# Designing an antibody Fv against an Alteromonadaceae carrier domain-containing protein

The target is a carrier domain-containing protein from Alteromonadaceae: MEYNQQLKNVLSEILNIDTSNFMHSTKLLGELSELDSMSIVLLLIEIEKRFSLEIDIADLEAKHFETFGNLASFIKNPLTV

The starting Fv, with heavy chain (HC) and light chain (LC) each numbered sequentially: VH: QVQLQESGPGLVAPSQSLSITCTVSGFSLTEGVVNWVRQPPGKGLEWLGMITGSGSTLYNSALKSRLSISKDNSKSQVFLKMNSLHTDDTARYYCARQDGNAIDYWGQGTTVTVSS VL: DIVLTQSPASLSASVGETVTITCRASGNVLDFLAWYQQKQGKSPQLLVYYANKLADGVPSRFSGSGSGTQYSLKINSLQPDDFGSYYCQHQVYRFTFGGGTKLEIK

Modelled complex:
């Protein structure tokens, strides 16, 4: 499964929304009311699990959640310390 | 009404394992998130980990090799297991519910002393 | 992981004074920051979530503020019941607590 499609599936499952039409420019943080404190925690847990990542929160920035494209790019090229 | 209550062994020897049970009421473990937090005597709070409604777990990075969190939804119980105990693991252990915004309900905590 | 640094570590103040406790994060916590009060011998209790929202039942003399990496808890008109320890906590991924601030009566 492609990284972008897998991320759409995770977002759909965690937020209980339809993500089939998500594009690079699709806005997330600030636009989706479903994306709150707990849902971000749950989303990151699932991303770490499904993409076999170790996320260091010090590498996260608000911009990573601005759009679907930004989040997808972060998952492919996470900064690790 | 949301309530959480911890039950643990009290005294445990070093190198052994710690097991604590959190019994919850007033919410469903299939939907709620439960956190574990500890506090050594005279010291601050330390987050240990959580278990989600779906059963996914997340652990404190420094402790994850020694921690296991599980649950039994039908018994409304969450379990914390910690292996290879040190005297530094002496603390009051809390379970607490996460709502969408924060940890909003805490148990009374149970004291575990690790001593030879 | 993000380190939360609370200042001051301890504070003495008189009833009726206004105090401010700060919490500095080593990285952006996206305003997912909470404050807890812990009275001697008791479990922690939630005061503030999402940086500036008061939890149910918390007196309006408590207020949270800040964004990004800098956050504060302000307590106006201190009451005798406010003495104890205060902790900040971020809630982006693996949670961490600040080191705490002990508030004592002067």
């Amino acid at each position: 499964m492609e990284y972008n499609q897998q991320l759409k599936n995770v977002l759909s499952e965690i937020l209980n929304i339809d993500t089939s039409n998500f594009m690079h420019s699709t806005k997330l943080l600030g636009e989706l009311s479903e994306l709150d404190s707990m849902s971000i925690v749950l989303l990151l847990i699932e991303i770490e699990k499904r993409f076999s990542l170790e996320i260091d929160i010090a590498d996260l920035e608000a911009k990573h959640f601005e759009t679907f494209g930004n989040l997808a790019s972060f998952i492919k090229n996470p900064l690790t310390v | 009404q949301v309530q959480l209550q911890e039950s643990g062994p009290g005294l445990v020897a070093p190198s052994q394992s710690l097991s604590i049970t959190c019994t919850v009421s007033g919410f469903s473990l299939t939907e709620g998130v439960v956190n574990w937090v500890r506090q050594p005597p005279g010291k601050g709070l330390e987050w240990l980990g959580m278990i989600t409604g779906s059963g996914s777990t997340l652990y404190n990075s420094a402790l994850k090799s020694r921690l296991s969190i599980s649950k039994d939804n039908s018994k409304s119980q969450v379990f914390l297991k910690m292996n290879s105990l040190h005297t530094d693991d002496t603390a009051r252990y809390y379970c607490a519910r996460q709502d969408g915004n924060a940890i909003d309900y805490w148990g009374q905590g149970t004291t575990v002393t690790v001593s030879s | 992981d993000i380190v939360l640094t609370q200042s001051p570590a301890s504070l003495s103040a008189s009833v009726g004074e206004t105090v401010t406790i700060t919490c500095r994060a080593s990285g952006n916590v996206l305003d997912f920051l909470a404050w807890y009060q812990q009275k001697q011998g008791k479990s922690p209790q939630l005061l503030v979530y999402y940086a500036n929202k008061l939890a149910d039942g918390v007196p309006s003399r408590f207020s949270g503020s800040g964004s990004g990496t800098q956050y504060s808890l302000k307590i106006n008109s201190l009451q005798p019941d406010d003495f104890g320890s205060y902790y900040c906590q971020h809630q982006v991924y693996r949670f961490t607590f600040g080191g705490g601030t002990k508030l004592e009566i002067k």

Every structure and binding outcome here comes from prediction, not measurement.

## HC Val33Phe

Does HC Val33Phe leave the target bound more firmly than the starting design does? Yes, more firmly, by prediction.

In CDR-H1, valine touches only the target's Met38. The larger phenylalanine also reaches target Val41 and Leu42, and probably helps by covering more of this hydrophobic helical surface. HC Gln98 and HC Asn101 gain hydrogen bonds to target Ser37, while HC Gly100 loses its backbone bond to Met38. This mutant becomes the template, the design on which further mutations are made.

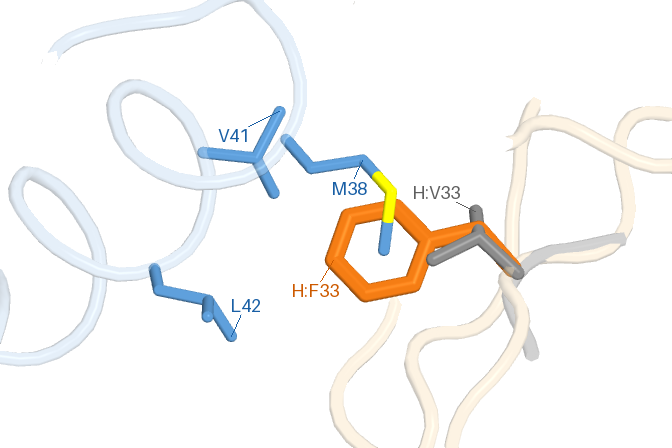
HC Val33Phe by target Met38, Val41 and Leu42, with the old binder laid onto the new pose (old side chain gray, new orange, target blue). These views use one predicted model apiece and draw its polar contacts as dashes; some don't hold up in repeat predictions, and the text doesn't count them.

## HC Phe33Tyr + HC Gln98Phe + LC Phe95His

Is the effect of HC Phe33Tyr + HC Gln98Phe + LC Phe95His on predicted affinity positive, negative or null? Strongly negative.

No reliable pose emerges, so we have only the old contacts to reason from. Tyrosine brings a hydroxyl to the hydrophobic patch, and phenylalanine at HC 98, in CDR-H3, cannot make glutamine's hydrogen bond to target Ser37. LC Phe95, in CDR-L3, only grazes that serine in the template. The blame cannot be divided, and the template stays.

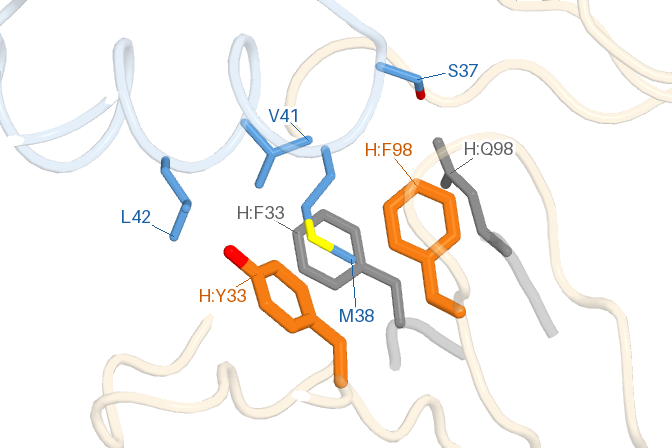
HC Phe33Tyr + HC Gln98Phe, with target Ser37, Met38, Val41 and Leu42.

## HC Phe33Val + LC Leu30Lys + LC Phe32Glu

Weaker or stronger: the binder with HC Phe33Val + LC Leu30Lys + LC Phe32Glu? Much weaker, the prediction says.

This mutant also lacks a credible pose. In the template's CDR-L1, LC Leu30 lies against target Leu29 and Ala62, and LC Phe32 against Leu29, Asp36 and Ile40. Charges are probably costly on this largely nonpolar surface, and glutamate might repel Asp36. But the HC 33 ring disappears too, so the cause is not isolated.

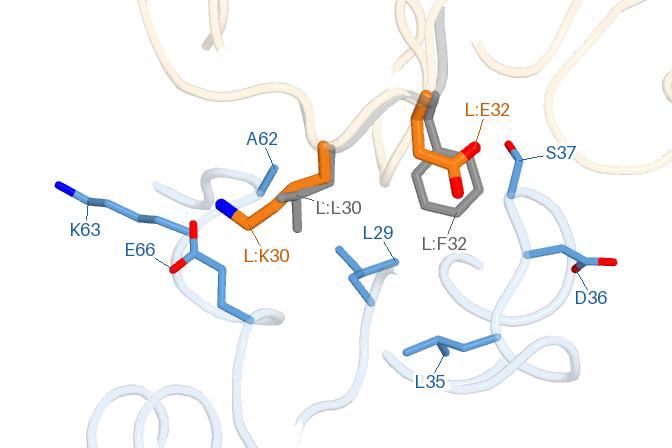
LC Phe32Glu + LC Leu30Lys laid onto the template's pose, near target Leu29, Asp36, Ala62 and their neighbours.

## HC Phe33Arg + LC Phe32Met + LC Phe95Val

How does binding shift, if at all, with HC Phe33Arg + LC Phe32Met + LC Phe95Val? It is predicted to shift far downward.

The light-chain replacements stay hydrophobic but give up their rings, including the one against target Leu29, Asp36 and Ile40. Arginine puts a charge where HC Phe33 meets nonpolar side chains. With no dependable pose, any of these could matter.

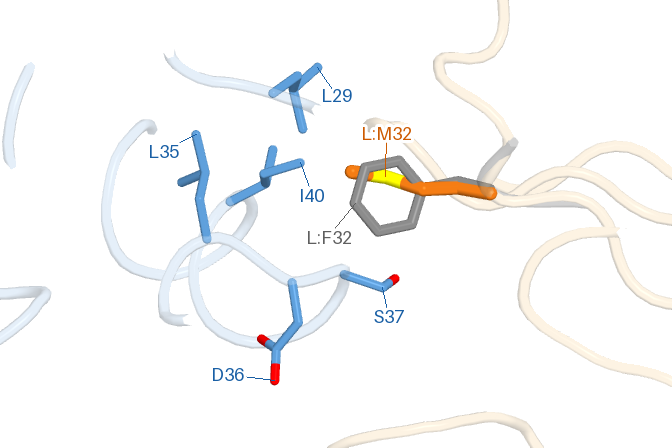
LC Phe32Met laid onto the template's pose, with target Leu29, Leu35, Asp36, Ser37 and Ile40.

## HC Phe33Arg

Does the HC Phe33Arg mutant hold the target more tightly? Seemingly not; its modelled grip loosens drastically.

Arginine alone is enough to leave the complex without a trustworthy pose. The likely reason is that target Met38, Val41 and Leu42 offer its charge no partner. This could account for the previous result without telling us anything about those light-chain mutations.

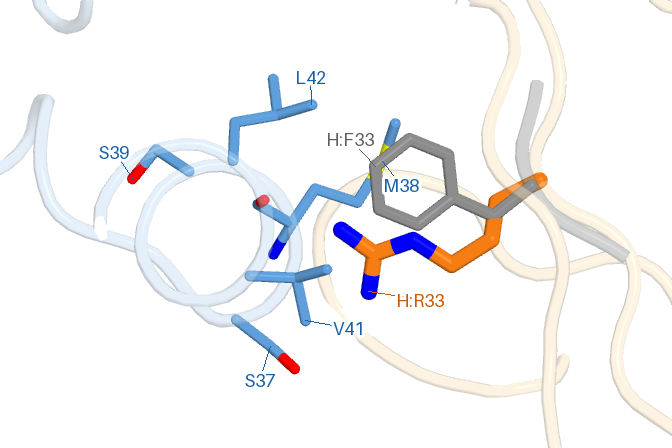
HC Phe33Arg laid onto the template's pose, by target Ser37, Met38, Ser39, Val41 and Leu42.

## HC Gly32Asn + HC Gly53Thr + HC Ser56Asp

Does HC Gly32Asn + HC Gly53Thr + HC Ser56Asp gain or lose affinity against the template? It gains predicted affinity.

Neither glycine has a lasting target contact. Their replacements, in CDR-H1 and CDR-H2 respectively, just brush target Met38, with the threonine also skimming Leu42. In CDR-H2, HC Asp56 keeps serine's contact with target Ile45 and adds a salt bridge to Lys49. That charge pair is a plausible explanation, though it is not tested alone. All three mutations enter the template.

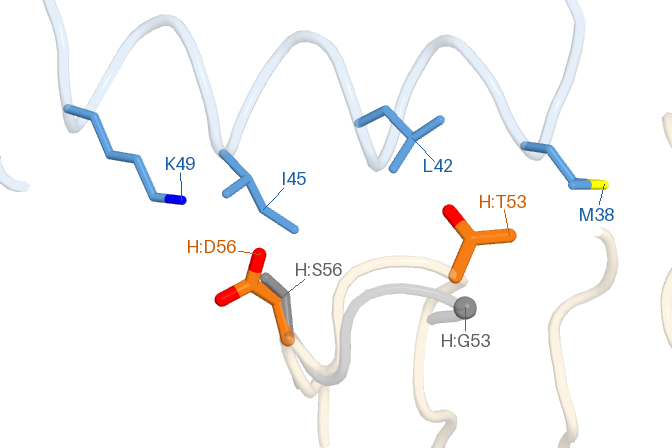
HC Ser56Asp + HC Gly53Thr, with target Met38, Leu42, Ile45 and Lys49.

## HC Phe33Val

Is the target bound more firmly with HC Phe33Val? No, less firmly in the prediction.

Valine keeps target Met38 but gives up Val41 and Leu42, and HC Gln98 loses its hydrogen bond to Ser37. This mirrors the first mutant and suggests that the position needs reach as well as hydrophobicity. Phenylalanine stays.

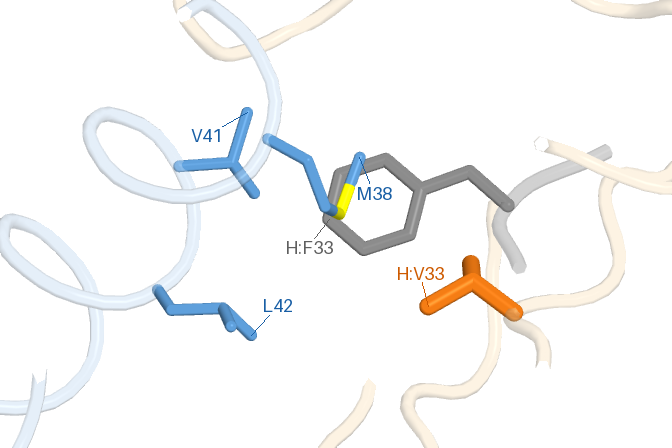
HC Phe33Val, with target Met38, Val41 and Leu42.

## HC Thr53Asp + HC Leu58Phe + HC Asp99Glu

What is the expected effect of HC Thr53Asp + HC Leu58Phe + HC Asp99Glu on affinity? Negative, by a wide margin.

In CDR-H2, HC Leu58 scarcely reaches target Val41, whereas phenylalanine rests on both Val41 and Ile45. HC Asp53 only skims target Leu42, and HC 99 grazes Met38 with either acid. Despite some new light-chain contacts, the HC Asp56 salt bridge to Lys49 and the HC Gln98 bond to Ser37 both vanish. Those losses may outweigh the added packing, but we cannot tell which mutation causes them. The template is unchanged.

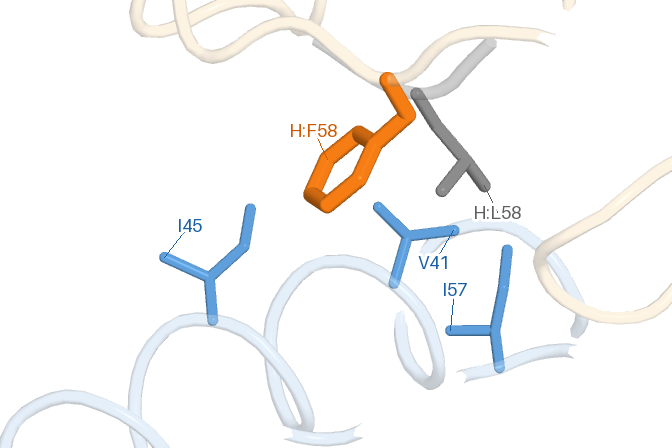
HC Leu58Phe, with target Val41, Ile45 and Ile57.

## HC Asn101Asp

Is the binder weaker or stronger with HC Asn101Asp? Neither, as computed.

Aspartate preserves this CDR-H3 residue's hydrogen bond to the target's Ser37 backbone, but sits near the like charge of target Asp36. New packing against Ser37, and by LC Tyr93 against Ile45 and Glu48, may offset the repulsion. The template keeps asparagine.

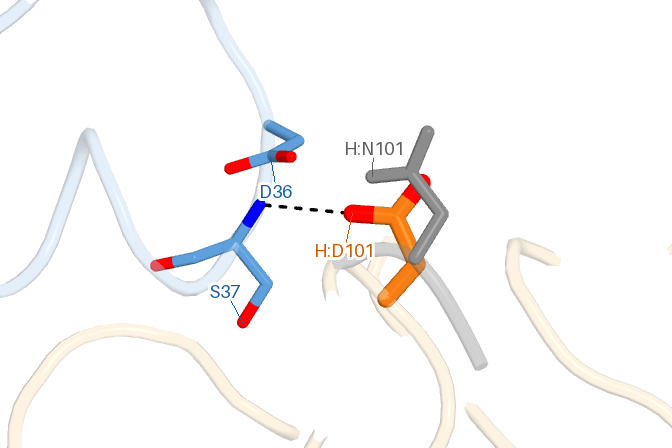
HC Asn101Asp, with target Asp36 and Ser37.

## LC Gln91Asn

Which way does binding move with LC Gln91Asn? The prediction shows essentially no movement.

This CDR-L3 residue hydrogen-bonds to target Ser37 through its own backbone, before and after. Shortening the side chain presumably matters little for that reason, and glutamine remains.

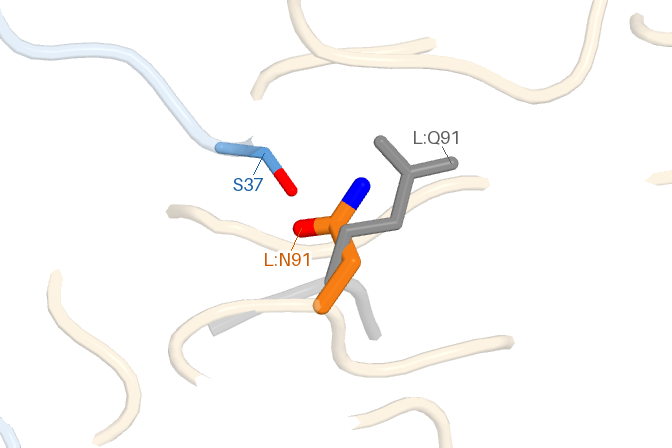
LC Gln91Asn, with target Ser37.

## HC Asn101Arg + LC Val92Phe + LC Tyr93Val

Does HC Asn101Arg + LC Val92Phe + LC Tyr93Val hold the target more tightly? Seemingly yes, in the model.

In CDR-L3, LC Val92 has no consistent contact, while phenylalanine settles among target Leu29, Ile40, Leu60, Glu61, Ala62 and Phe65. LC 93 trades tyrosine's contact with Leu60 for valine's with Ile40, Leu44 and Ile57. Together they appear to fit a second hydrophobic patch.

HC Arg101 gives up asparagine's bond to target Ser37, and the LC Gln91 bond goes too, but HC Gln98, HC Asp99 and HC Gly100 now bond to that serine. LC Phe32 leaves target Asp36 and Ile40. No mutation is isolated here, and all three join the template.

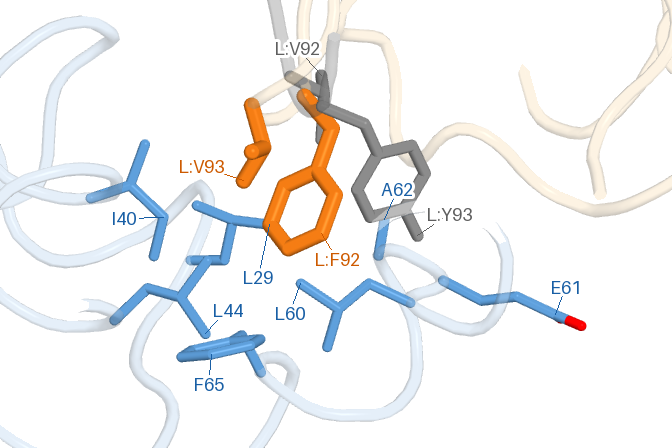
LC Tyr93Val + LC Val92Phe, with target Leu29, Ile40, Leu44, Leu60, Glu61, Ala62 and Phe65.

## LC Leu30Met

Is affinity gained or lost with LC Leu30Met? Neither; predicted affinity is conserved.

Both side chains lie against target Ala62 and Glu66. Similar size and nonpolar character probably make them interchangeable here, and leucine is retained.

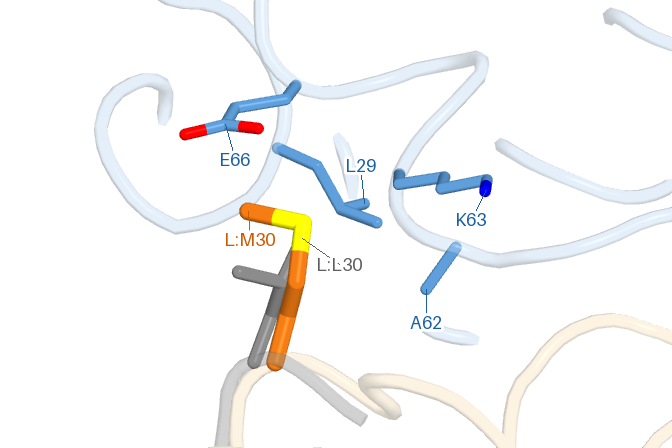
LC Leu30Met, with target Leu29, Ala62, Lys63 and Glu66.

## LC Gln91Asn

Does LC Gln91Asn bind the target more firmly on the present template? No, it is predicted to bind about as firmly.

Either residue now makes only glancing contact with target Ser37. LC Phe32 gains contact with that serine, while LC Arg94 loses its hydrogen bonds to the backbone of target Ile57 and Leu60. Those bonds may therefore be dispensable. The template stays.

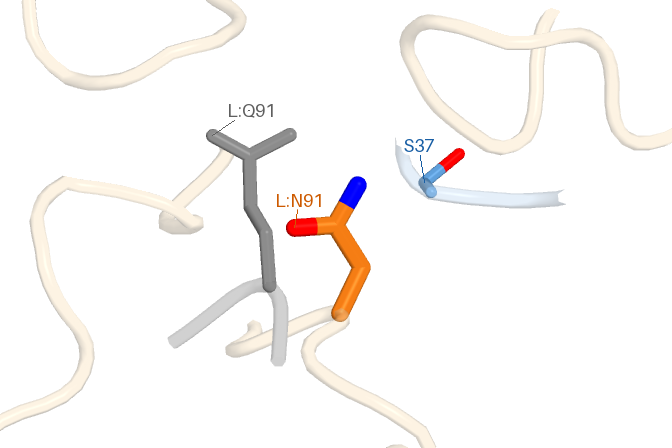
LC Gln91Asn, with target Ser37.

## HC Arg101Asp + LC Leu30Met + LC Leu33Ile

Positive, negative or null: the effect of HC Arg101Asp + LC Leu30Met + LC Leu33Ile? Null, for computed affinity.

Where arginine hardly touches the target, HC Asp101 bonds to the Ser37 backbone, again close to Asp36. The Ser37 bonds from HC 98 to 100 disappear, while LC Phe32 gains packing on target Asp36, Ser37 and Ile40. LC Met30 exchanges target Glu66 for Leu29, and LC 33 has no stable contact either way. The trades seem to cancel, suggesting that HC Arg101 is not essential, though it remains in the template.

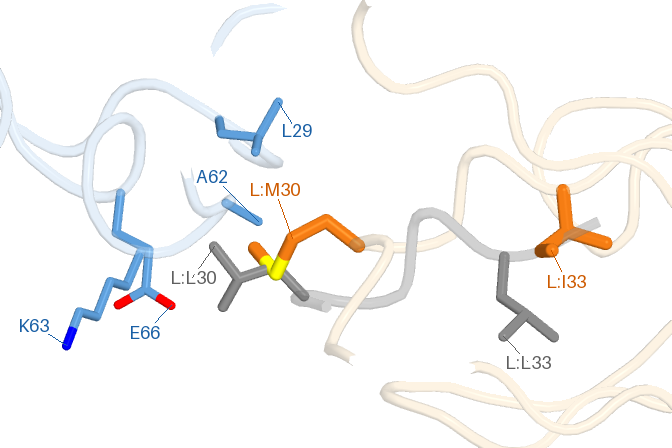
LC Leu30Met + LC Leu33Ile, with target Leu29, Ala62, Lys63 and Glu66.

## HC Leu58Phe + LC Leu30Met + LC Phe92Leu

Weaker or stronger with HC Leu58Phe + LC Leu30Met + LC Phe92Leu? The prediction is weaker.

Of the ring's broad footprint, LC Leu92 keeps only target Ile40. LC Val93 loses Ile40, and LC Arg94 loses its bonds to the target backbone. HC 58 moves from target Ile57 to Ile45, and LC 30 from Glu66 to Leu29. Since LC Leu30Met is neutral alone, the missing ring is a likely cause, but HC Leu58Phe could contribute. The template stands.

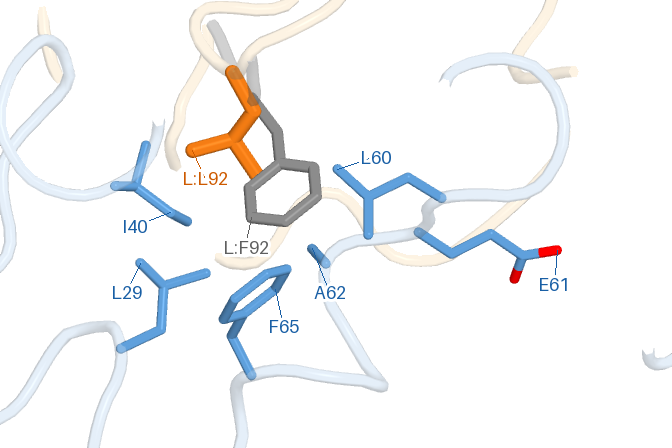
LC Phe92Leu, with target Leu29, Ile40, Leu60, Glu61, Ala62 and Phe65.

## HC Gln98Ser

How does binding respond to HC Gln98Ser? Modelled binding shifts downward.

Glutamine bonds to the target's Ser37 backbone and lies against Met38. Serine, though polar, seems too short: it loses the bond and only brushes Met38. HC Asp99 also loses its bond to Ser37, and the light chain sheds contacts with target Ala58 and Glu66 while gaining one with Ile40. Glutamine stays.

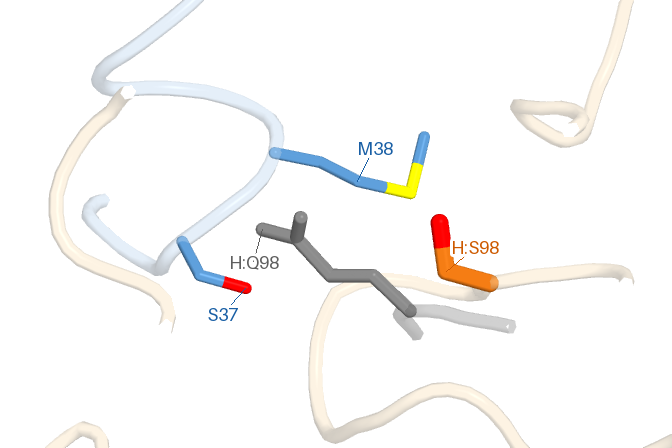
HC Gln98Ser, with target Ser37 and Met38.

## What the predictions favor

The best design carries HC Gly32Asn + HC Val33Phe + HC Gly53Thr + HC Ser56Asp + HC Asn101Arg + LC Val92Phe + LC Tyr93Val. It is predicted to bind far better than the start, with moderate confidence in the interface.

Its sequence: VH: QVQLQESGPGLVAPSQSLSITCTVSGFSLTENFVNWVRQPPGKGLEWLGMITTSGDTLYNSALKSRLSISKDNSKSQVFLKMNSLHTDDTARYYCARQDGRAIDYWGQGTTVTVSS VL: DIVLTQSPASLSASVGETVTITCRASGNVLDFLAWYQQKQGKSPQLLVYYANKLADGVPSRFSGSGSGTQYSLKINSLQPDDFGSYYCQHQFVRFTFGGGTKLEIK

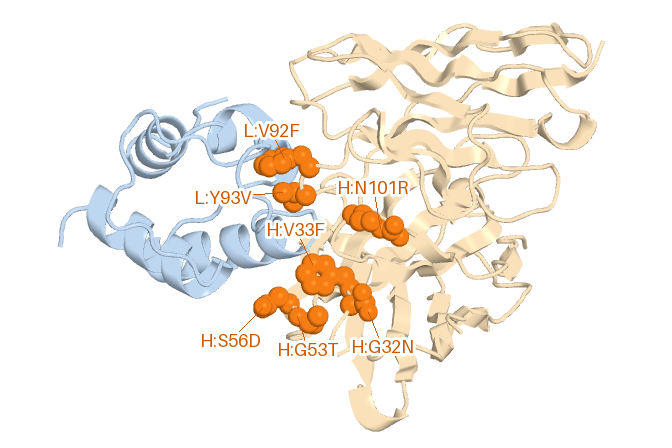
The final complex, with the target pale blue, the binder pale orange and side chains that differ from the start as orange spheres.

The predictions favor covering two hydrophobic patches. Target Met38, Val41 and Leu42 suit a phenylalanine at HC 33, flanked by HC Met50 and HC Thr52. The surface around target Leu29, Ile40, Leu44, Ile57, Leu60 and Phe65 suits an aromatic ring at LC 92 beside a compact hydrophobic residue at LC 93, although neither is tested alone.

They also favor well-placed polar partners: a glutamine at HC 98, long enough to reach target Ser37, and probably an acid at HC 56 facing Lys49. LC 30 accepts leucine or methionine, and LC 91 and HC 101 tolerate the polar swaps tried.

Avoid arginine or a small side chain at HC 33, and avoid shortening HC 98. Charges at LC 30 and LC 32, phenylalanine at HC 58 and leucine at LC 92 also deserve caution, though each appears only within combinations predicted to bind worse.